Biochemist: What is the target, and where does the nanobody sit on it?

Structural biologist: It is an Hpt domain-containing protein from Desulfovibrionaceae, possibly just one domain of it. The site is mostly helical, with a short loop, and mixes hydrophobic side chains with lysines and an arginine. All structures and changes in binding here are predictions, not measurements.

Biochemist: The target sequence is: MTSAPILDTAFGLRCVAGNEMLYRKLLAKFMTQQGNVVAAVQQALNEGDAGQAHALIHTLKGVSASLGLIRLSETARDMDARFKAGGDMTPLLPRLAEHLNETLQRVAVFLRPEA

The starting nanobody, numbered sequentially along its chain, is: QVQLVESGGGLVQAGGSLRLSCAVSGRTLSEYVVGWFRQAPGKEREFVAGINGNSGSAYVADSAKGRFTISRDNAKNSVYLQMDSLKPEDTALYYCAAIVIDDDDYPLGGSLYSYWGQGTQVTVSS

Modelled complex:
Amino acid sequence: MTSAPILDTAFGLRCVAGNEMLYRKLLAKFMTQQGNVVAAVQQALNEGDAGQAHALIHTLKGVSASLGLIRLSETARDMDARFKAGGDMTPLLPRLAEHLNETLQRVAVFLRPEA
Amino acid sequence: QVQLVESGGGLVQAGGSLRLSCAVSGRTLSEYVVGWFRQAPGKEREFVAGINGNSGSAYVADSAKGRFTISRDNAKNSVYLQMDSLKPEDTALYYCAAIVIDDDDYPLGGSLYSYWGQGTQVTVSS
Repeated sequence: MTSAPILDTAFGLRCVAGNEMLYRKLLAKFMTQQGNVVAAVQQALNEGDAGQAHALIHTLKGVSASLGLIRLSETARDMDARFKAGGDMTPLLPRLAEHLNETLQRVAVFLRPEA
Repeated sequence: QVQLVESGGGLVQAGGSLRLSCAVSGRTLSEYVVGWFRQAPGKEREFVAGINGNSGSAYVADSAKGRFTISRDNAKNSVYLQMDSLKPEDTALYYCAAIVIDDDDYPLGGSLYSYWGQGTQVTVSS
């Protein structure tokens, strides 16, 4: 069993041309803007708005991949692909929640100032 | 607001070269990270190269390393992608895109980059 890394900072830095201050700002924005995305997806599905649920997943996929949040982006990609194939994303929500929680914890550690 | 206009695409034989340009308006190039992305038919859009408009630091994706060079000209408010040793698999629609470095109100959308050009087609024949 092989797990993708939770946070690949070398990859994420390449996407911002090595600007570490910008990279850290974008990770902080991810925490605040995407930190509740699983709840938002669940609410959209409960309201019968599969299109909104998919839009949220599609956004998460793009942002997480670019920031080097690899494990999370792979789950979002699987959910996006499942929706595009006409399937229901609901069975993947528990895994997304697990990977989101792991990701938020790792990013929070990365963003902490040095002692 | 911010506008990005790509140019320089076209048809070229394998092994040939093209230079893409991205003209940035609305703000000074030094306020941005500018990236080049490409999307081939049936494939996901992928990062090709990026440059910090302020510092000039540049990064090139592994698929283009050694063949593509990104540069900038702050006087012309433009970014360039020099593409050498082109292969048929480089055929794609090429986009430039930008992130404002110091925009604390910038929302994360479906992509890290919030401003996009319309794209310029590059076709490499074998």

What happens when its tyrosine 59 goes to isoleucine?

Structural biologist: Computed binding goes up, so this becomes the parent sequence, the best so far and the basis for further mutations. In CDR2, Tyr59 lies against the target's Arg14, Ala17 and Gly18. Isoleucine keeps the first two, so a compact hydrophobic side chain seems sufficient, though the contacts don't explain the gain.

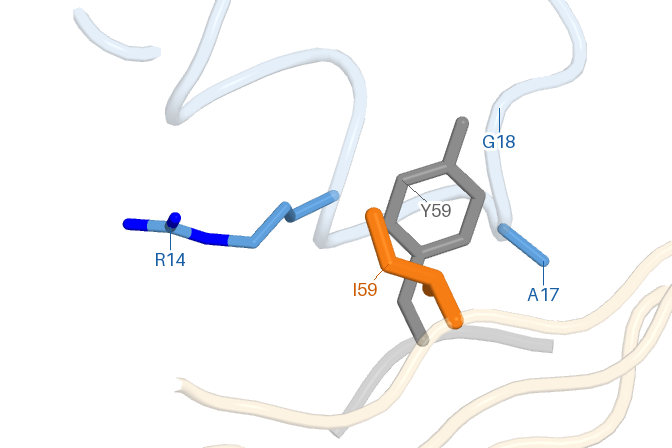
Tyrosine 59 to isoleucine beside target Arg14, Ala17 and Gly18, with the old side chain gray, the new one orange and target residues blue. The close-ups each come from a single predicted structure, whose polar contacts are dashed; a bond that most other predictions lack is treated as absent in the text.

Biochemist: What about isoleucine 101 to leucine, tyrosine 106 to isoleucine and leucine 108 to isoleucine, in CDR3?

Structural biologist: A large predicted loss, and the parent stays. There, Ile101 hydrogen-bonds through its backbone to target Lys25, and Tyr106 to Lys29, while Leu108 nestles among target Lys29, Phe30, Gln33 and Val63. Altered branching may distort the loop, but the design has no reliable placement to inspect.

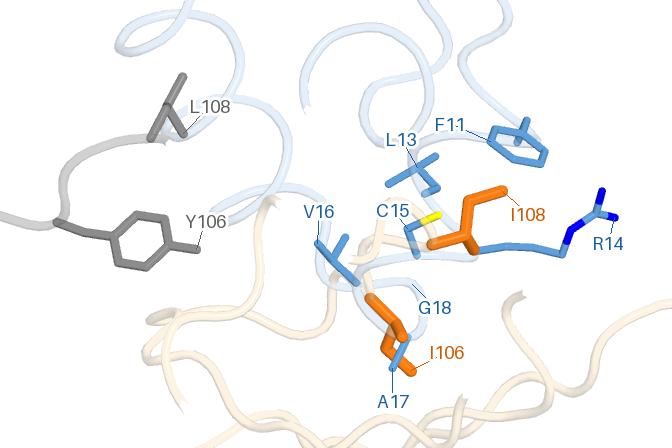
Leucine 108 and tyrosine 106 to isoleucine, overlaid on the parent's pose, with target Phe11 and Leu13 through Gly18.

Biochemist: And isoleucine 101 to leucine with tyrosine 113 to tryptophan?

Structural biologist: That is far less likely to bind, by the model, and is dropped. The parent's Tyr113, in CDR3, touches target Cys15 and hydrogen-bonds to its backbone; tryptophan is bulkier and lacks the hydroxyl. Again the placement is uncertain. Leu101 appears in both losses, but never alone.

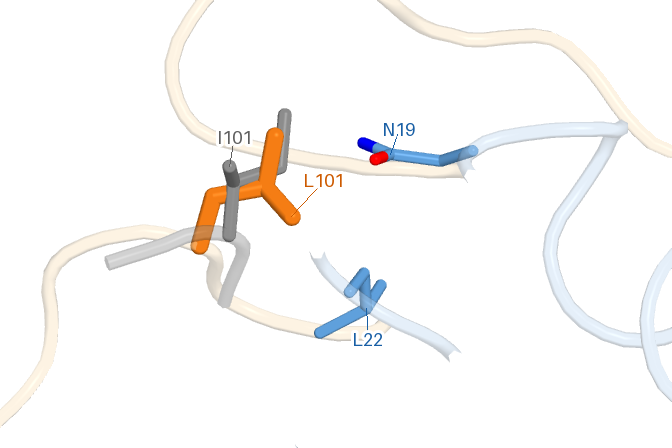
Isoleucine 101 to leucine, overlaid on the parent's pose, with target Asn19 and Leu22.

Biochemist: How do glycine 50 to asparagine, proline 107 to serine and glycine 110 to proline fare?

Structural biologist: They are predicted to boost binding, and all carry forward. In CDR2, Gly50 only grazes target Ala17, whereas asparagine rests on it and hydrogen-bonds to the backbone of Arg14 and Cys15. In CDR3, Pro110 settles against target His58 and Thr59, where glycine made little contact; position 107 still just brushes target Gln33. The new contacts plausibly outweigh the bonds that Ile101 and Asp104 lose to target Lys25.

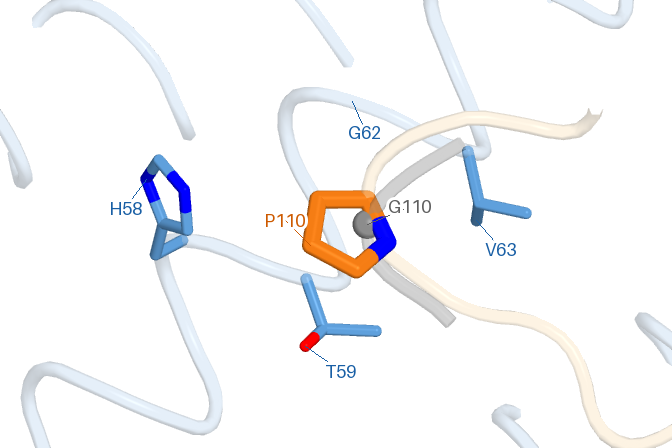
Glycine 110 to proline, with target His58, Thr59, Gly62 and Val63.

Biochemist: Then valine 34 to methionine and asparagine 52 to aspartate?

Structural biologist: The pair brings a predicted gain and joins the parent sequence. Position 34, in CDR1, has no consistent target contact either way. In CDR2, Asn52 skims target Asn19, while aspartate forms a hydrogen bond with it. A carboxylate is a good acceptor, though methionine could also contribute indirectly.

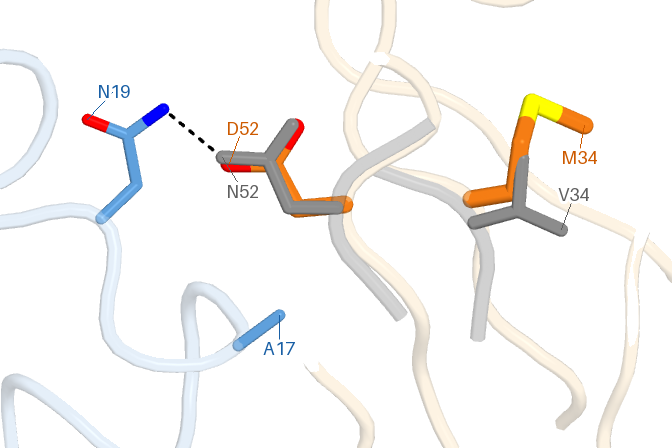
Asparagine 52 to aspartate and valine 34 to methionine, with target Ala17 and Asn19.

Biochemist: What of tyrosine 106 to serine, leucine 112 to aspartate and tyrosine 113 to phenylalanine?

Structural biologist: Computed binding goes down sharply, so none is kept. The parent's Tyr106 covers target Leu26 and Lys29, and its Leu112 meets target Leu26, Ser66 and Leu67; Tyr113 now only grazes Cys15. Removing a ring and bringing charge to a hydrophobic patch are likely costs, but no trustworthy pose shows this.

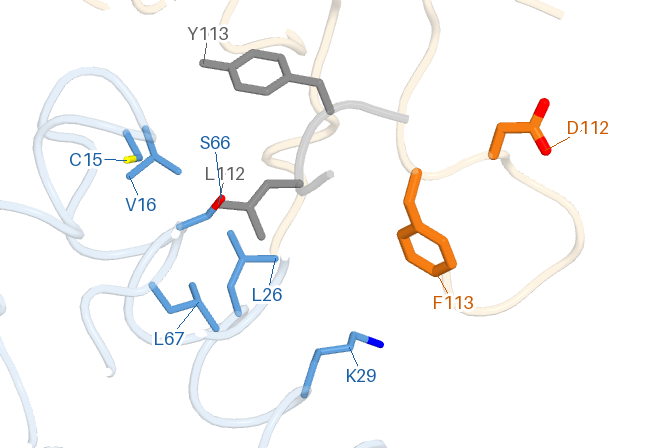
Leucine 112 to aspartate and tyrosine 113 to phenylalanine, overlaid on the parent's pose, with target Cys15, Val16, Leu26, Lys29, Ser66 and Leu67.

Biochemist: Suppose we take valine 33 to isoleucine, asparagine 50 to phenylalanine and serine 107 to threonine?

Structural biologist: These are predicted to destabilize the complex greatly, and the parent stands. Ile33, in CDR1, keeps valine's contacts with target Val16 and Leu22, and position 107 stays marginal. Phe50 lies on target Arg14, Cys15 and Ala17 but cannot make asparagine's hydrogen bonds, a plausible cost. The binder's Ile99 also loses target Leu22.

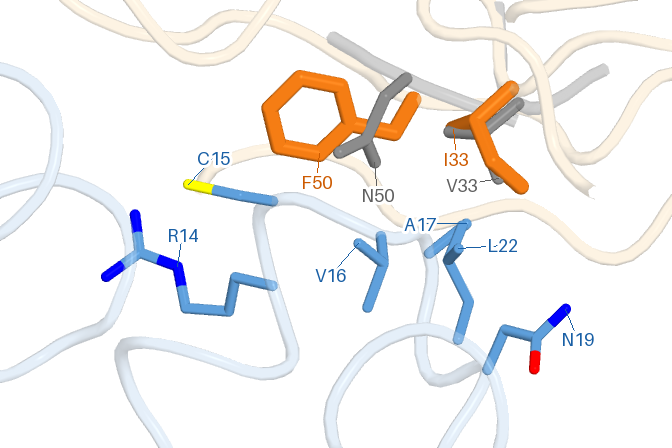
Asparagine 50 to phenylalanine and valine 33 to isoleucine, with target Arg14 through Ala17, Asn19 and Leu22.

Biochemist: And asparagine 50 to histidine with tyrosine 113 to valine?

Structural biologist: The predicted loss is large, and both are discarded. Histidine's ring may not reproduce Asn50's bonds to the target backbone, and valine removes an aromatic side chain near target Cys15. With no dependable pose, the cause stays open.

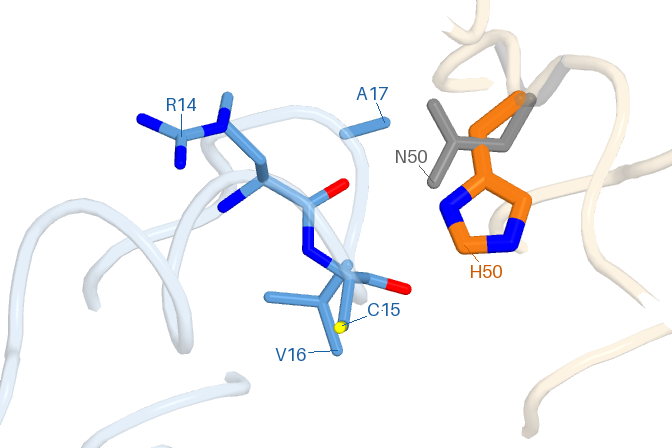
Asparagine 50 to histidine, overlaid on the parent's pose, with target Arg14 through Ala17.

Biochemist: What about aspartate 102 to leucine, leucine 108 to isoleucine and proline 110 to leucine?

Structural biologist: They are predicted to diminish binding greatly, leaving the parent unchanged. Leu102 reaches target Met21, where aspartate had no lasting contact. However, Ile108 stops packing against target Gln33, despite keeping its backbone bond there, Leu110 loses target His58, and Tyr106 slips off target Lys29. One new hydrophobic contact apparently cannot offset a poorer CDR3 fit.

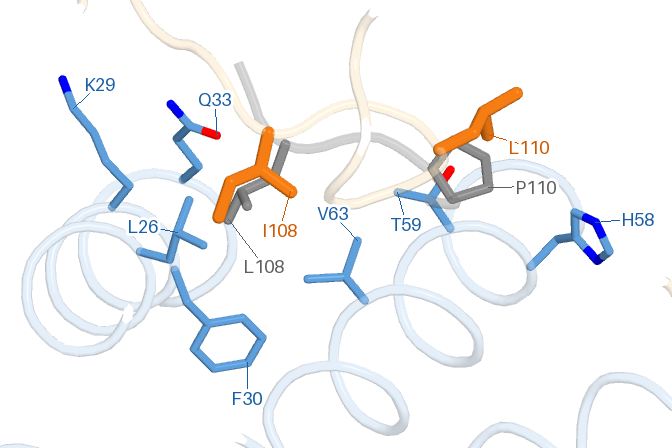
Leucine 108 to isoleucine and proline 110 to leucine, with target Leu26, Lys29, Phe30, Gln33, His58, Thr59 and Val63.

Biochemist: How about asparagine 50 to alanine, aspartate 105 to proline and proline 110 to alanine?

Structural biologist: Computed binding drops steeply, and these are set aside. Ala50 keeps target Ala17 but loses the hydrogen bonds, Ala110 only skims target His58 and Thr59, and Pro105 adds just a faint touch on target Lys29. Tyr106 loses target Leu26, Lys29 and Gln33. Framework gains, a salt bridge from Glu44 to target Lys61 and Phe47 against target Arg14 and Cys15, seem insufficient.

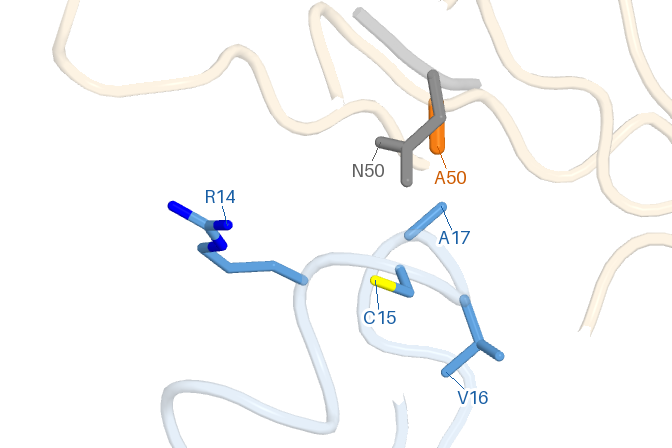
Asparagine 50 to alanine, with target Arg14 through Ala17.

Biochemist: What does glycine 109 to aspartate do alone?

Structural biologist: It makes the design much less likely to bind, by the model, so glycine stays. This CDR3 position lightly touches target Thr59 and Val63. A charge may be poorly tolerated so near a hydrophobic surface, although no reliable pose supports that inference.

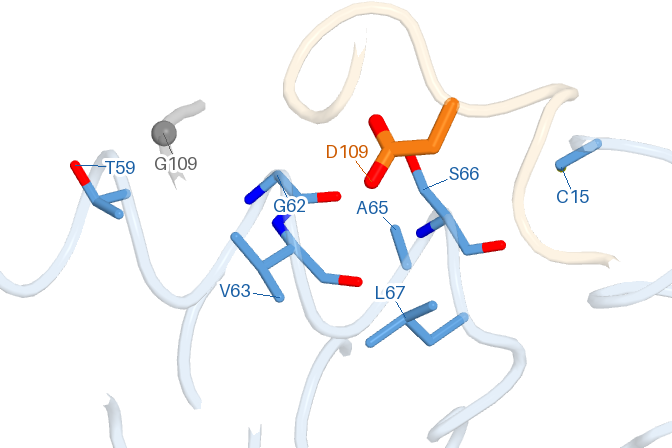
Glycine 109 to aspartate, overlaid on the parent's pose, with target Cys15, Thr59, Gly62, Val63 and Ala65 through Leu67.

Biochemist: And tyrosine 32 to leucine, serine 57 to asparagine and glycine 109 to threonine?

Structural biologist: Together they are predicted to stabilize the complex, making a new parent sequence. Position 32, in CDR1, stays off the target, and Asn57, in CDR2, keeps serine's hydrogen bond to the target's Ala17 backbone. Thr109 just brushes target Val63, so an uncharged side chain can fit there. Pro110 trades target His58 for Gly62 and a backbone hydrogen bond to Ser66, which may explain the gain, though no single mutation earns the credit.

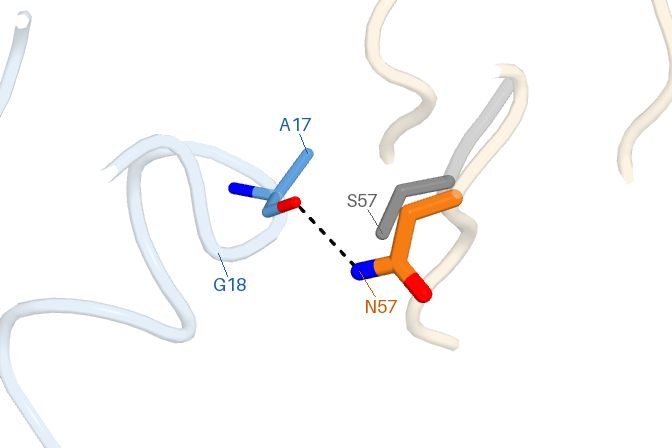
Serine 57 to asparagine, with target Ala17 and Gly18.

Biochemist: What follows from serine 111 to glycine?

Structural biologist: A predicted loss, so serine remains. In CDR3 it grazes target Ser66, while glycine grazes Val63 instead. Such faint contacts explain little; glycine may loosen the loop.

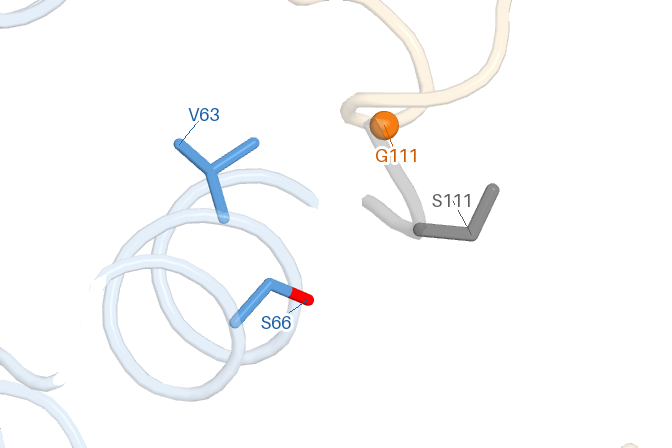
Serine 111 to glycine, with target Val63 and Ser66.

Biochemist: And isoleucine 51 to valine, proline 110 to glutamine and serine 111 to glutamate?

Structural biologist: Computed binding goes down, and the parent is retained. Position 51, in CDR2, stays marginal, and Glu111 finds no steady partner. Gln110 touches and hydrogen-bonds to target His58 but gives up Gly62 and Ser66. Leu108 loses packing on target Gln33, and Leu112 on Leu67, suggesting that proline helps seat its neighbors.

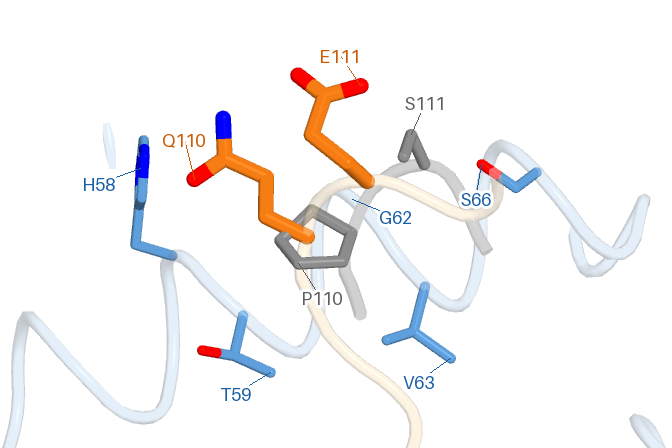
Proline 110 to glutamine and serine 111 to glutamate, with target His58, Thr59, Gly62, Val63 and Ser66.

Biochemist: What about leucine 108 to glycine?

Structural biologist: That alone is predicted to diminish binding severely, so leucine stays. Its contacts with target Lys29, Phe30, Gln33 and Val63 vanish, leaving a light touch on Thr59. Pro110 also shifts from target Gly62 and Ser66 back to His58. Leu108 appears to anchor the loop.

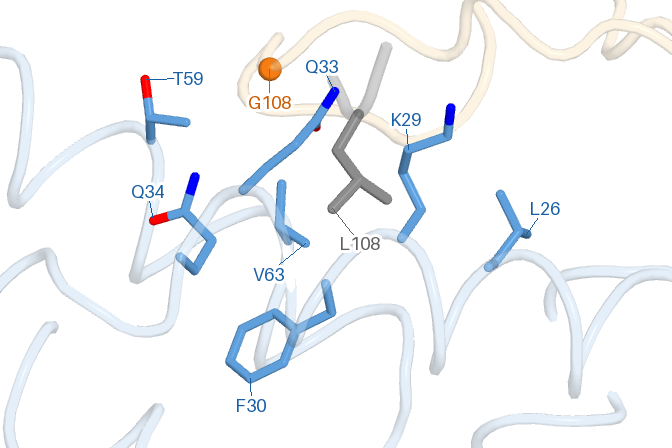
Leucine 108 to glycine, with target Leu26, Lys29, Phe30, Gln33, Gln34, Thr59 and Val63.

Biochemist: Which design is best overall?

Structural biologist: The one carrying Leu32, Met34, Asn50, Asp52, Asn57, Ile59, Ser107, Thr109 and Pro110. Its computed binding is far above the starting design's, and its interface is confidently modelled.

Its sequence is: QVQLVESGGGLVQAGGSLRLSCAVSGRTLSELVMGWFRQAPGKEREFVANIDGNSGNAIVADSAKGRFTISRDNAKNSVYLQMDSLKPEDTALYYCAAIVIDDDDYSLTPSLYSYWGQGTQVTVSS

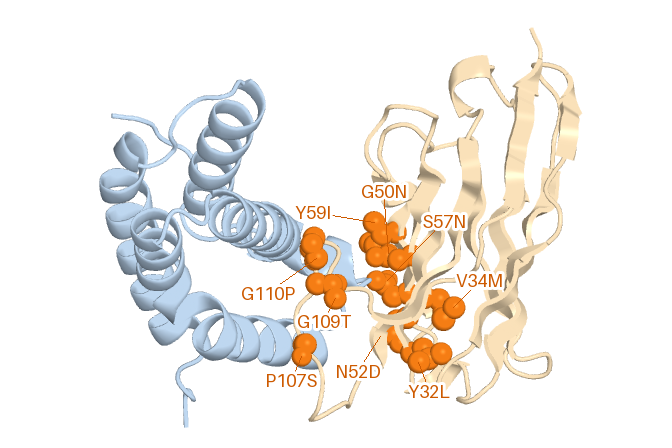
The final complex, target pale blue and binder pale orange, with side chains that differ from the start as orange spheres.

Biochemist: So what does this target want from a binder?

Structural biologist: The predictions favor hydrophobic CDR3 side chains on its helices: Leu108 against target Phe30 and Val63, Tyr106 and Leu112 around target Leu26, and Pro110 by target Gly62. The binder's Val33 and Ile99 cover target Leu22. From target Arg14 to Asn19, they favor compact hydrogen-bonding residues, namely Asn50, Asp52 and Asn57, alongside hydrophobic Ile59, with Tyr113 bonding to the target's Cys15 backbone. Acidic Glu44 and Asp102 pair with target Lys61 and Lys25.

The clearest things to avoid are glycine at binder positions 108 or 111 and aspartate at 109. Replacing Asn50, Tyr106, Pro110, Leu112 or Tyr113 also accompanies predicted losses, though always alongside other mutations.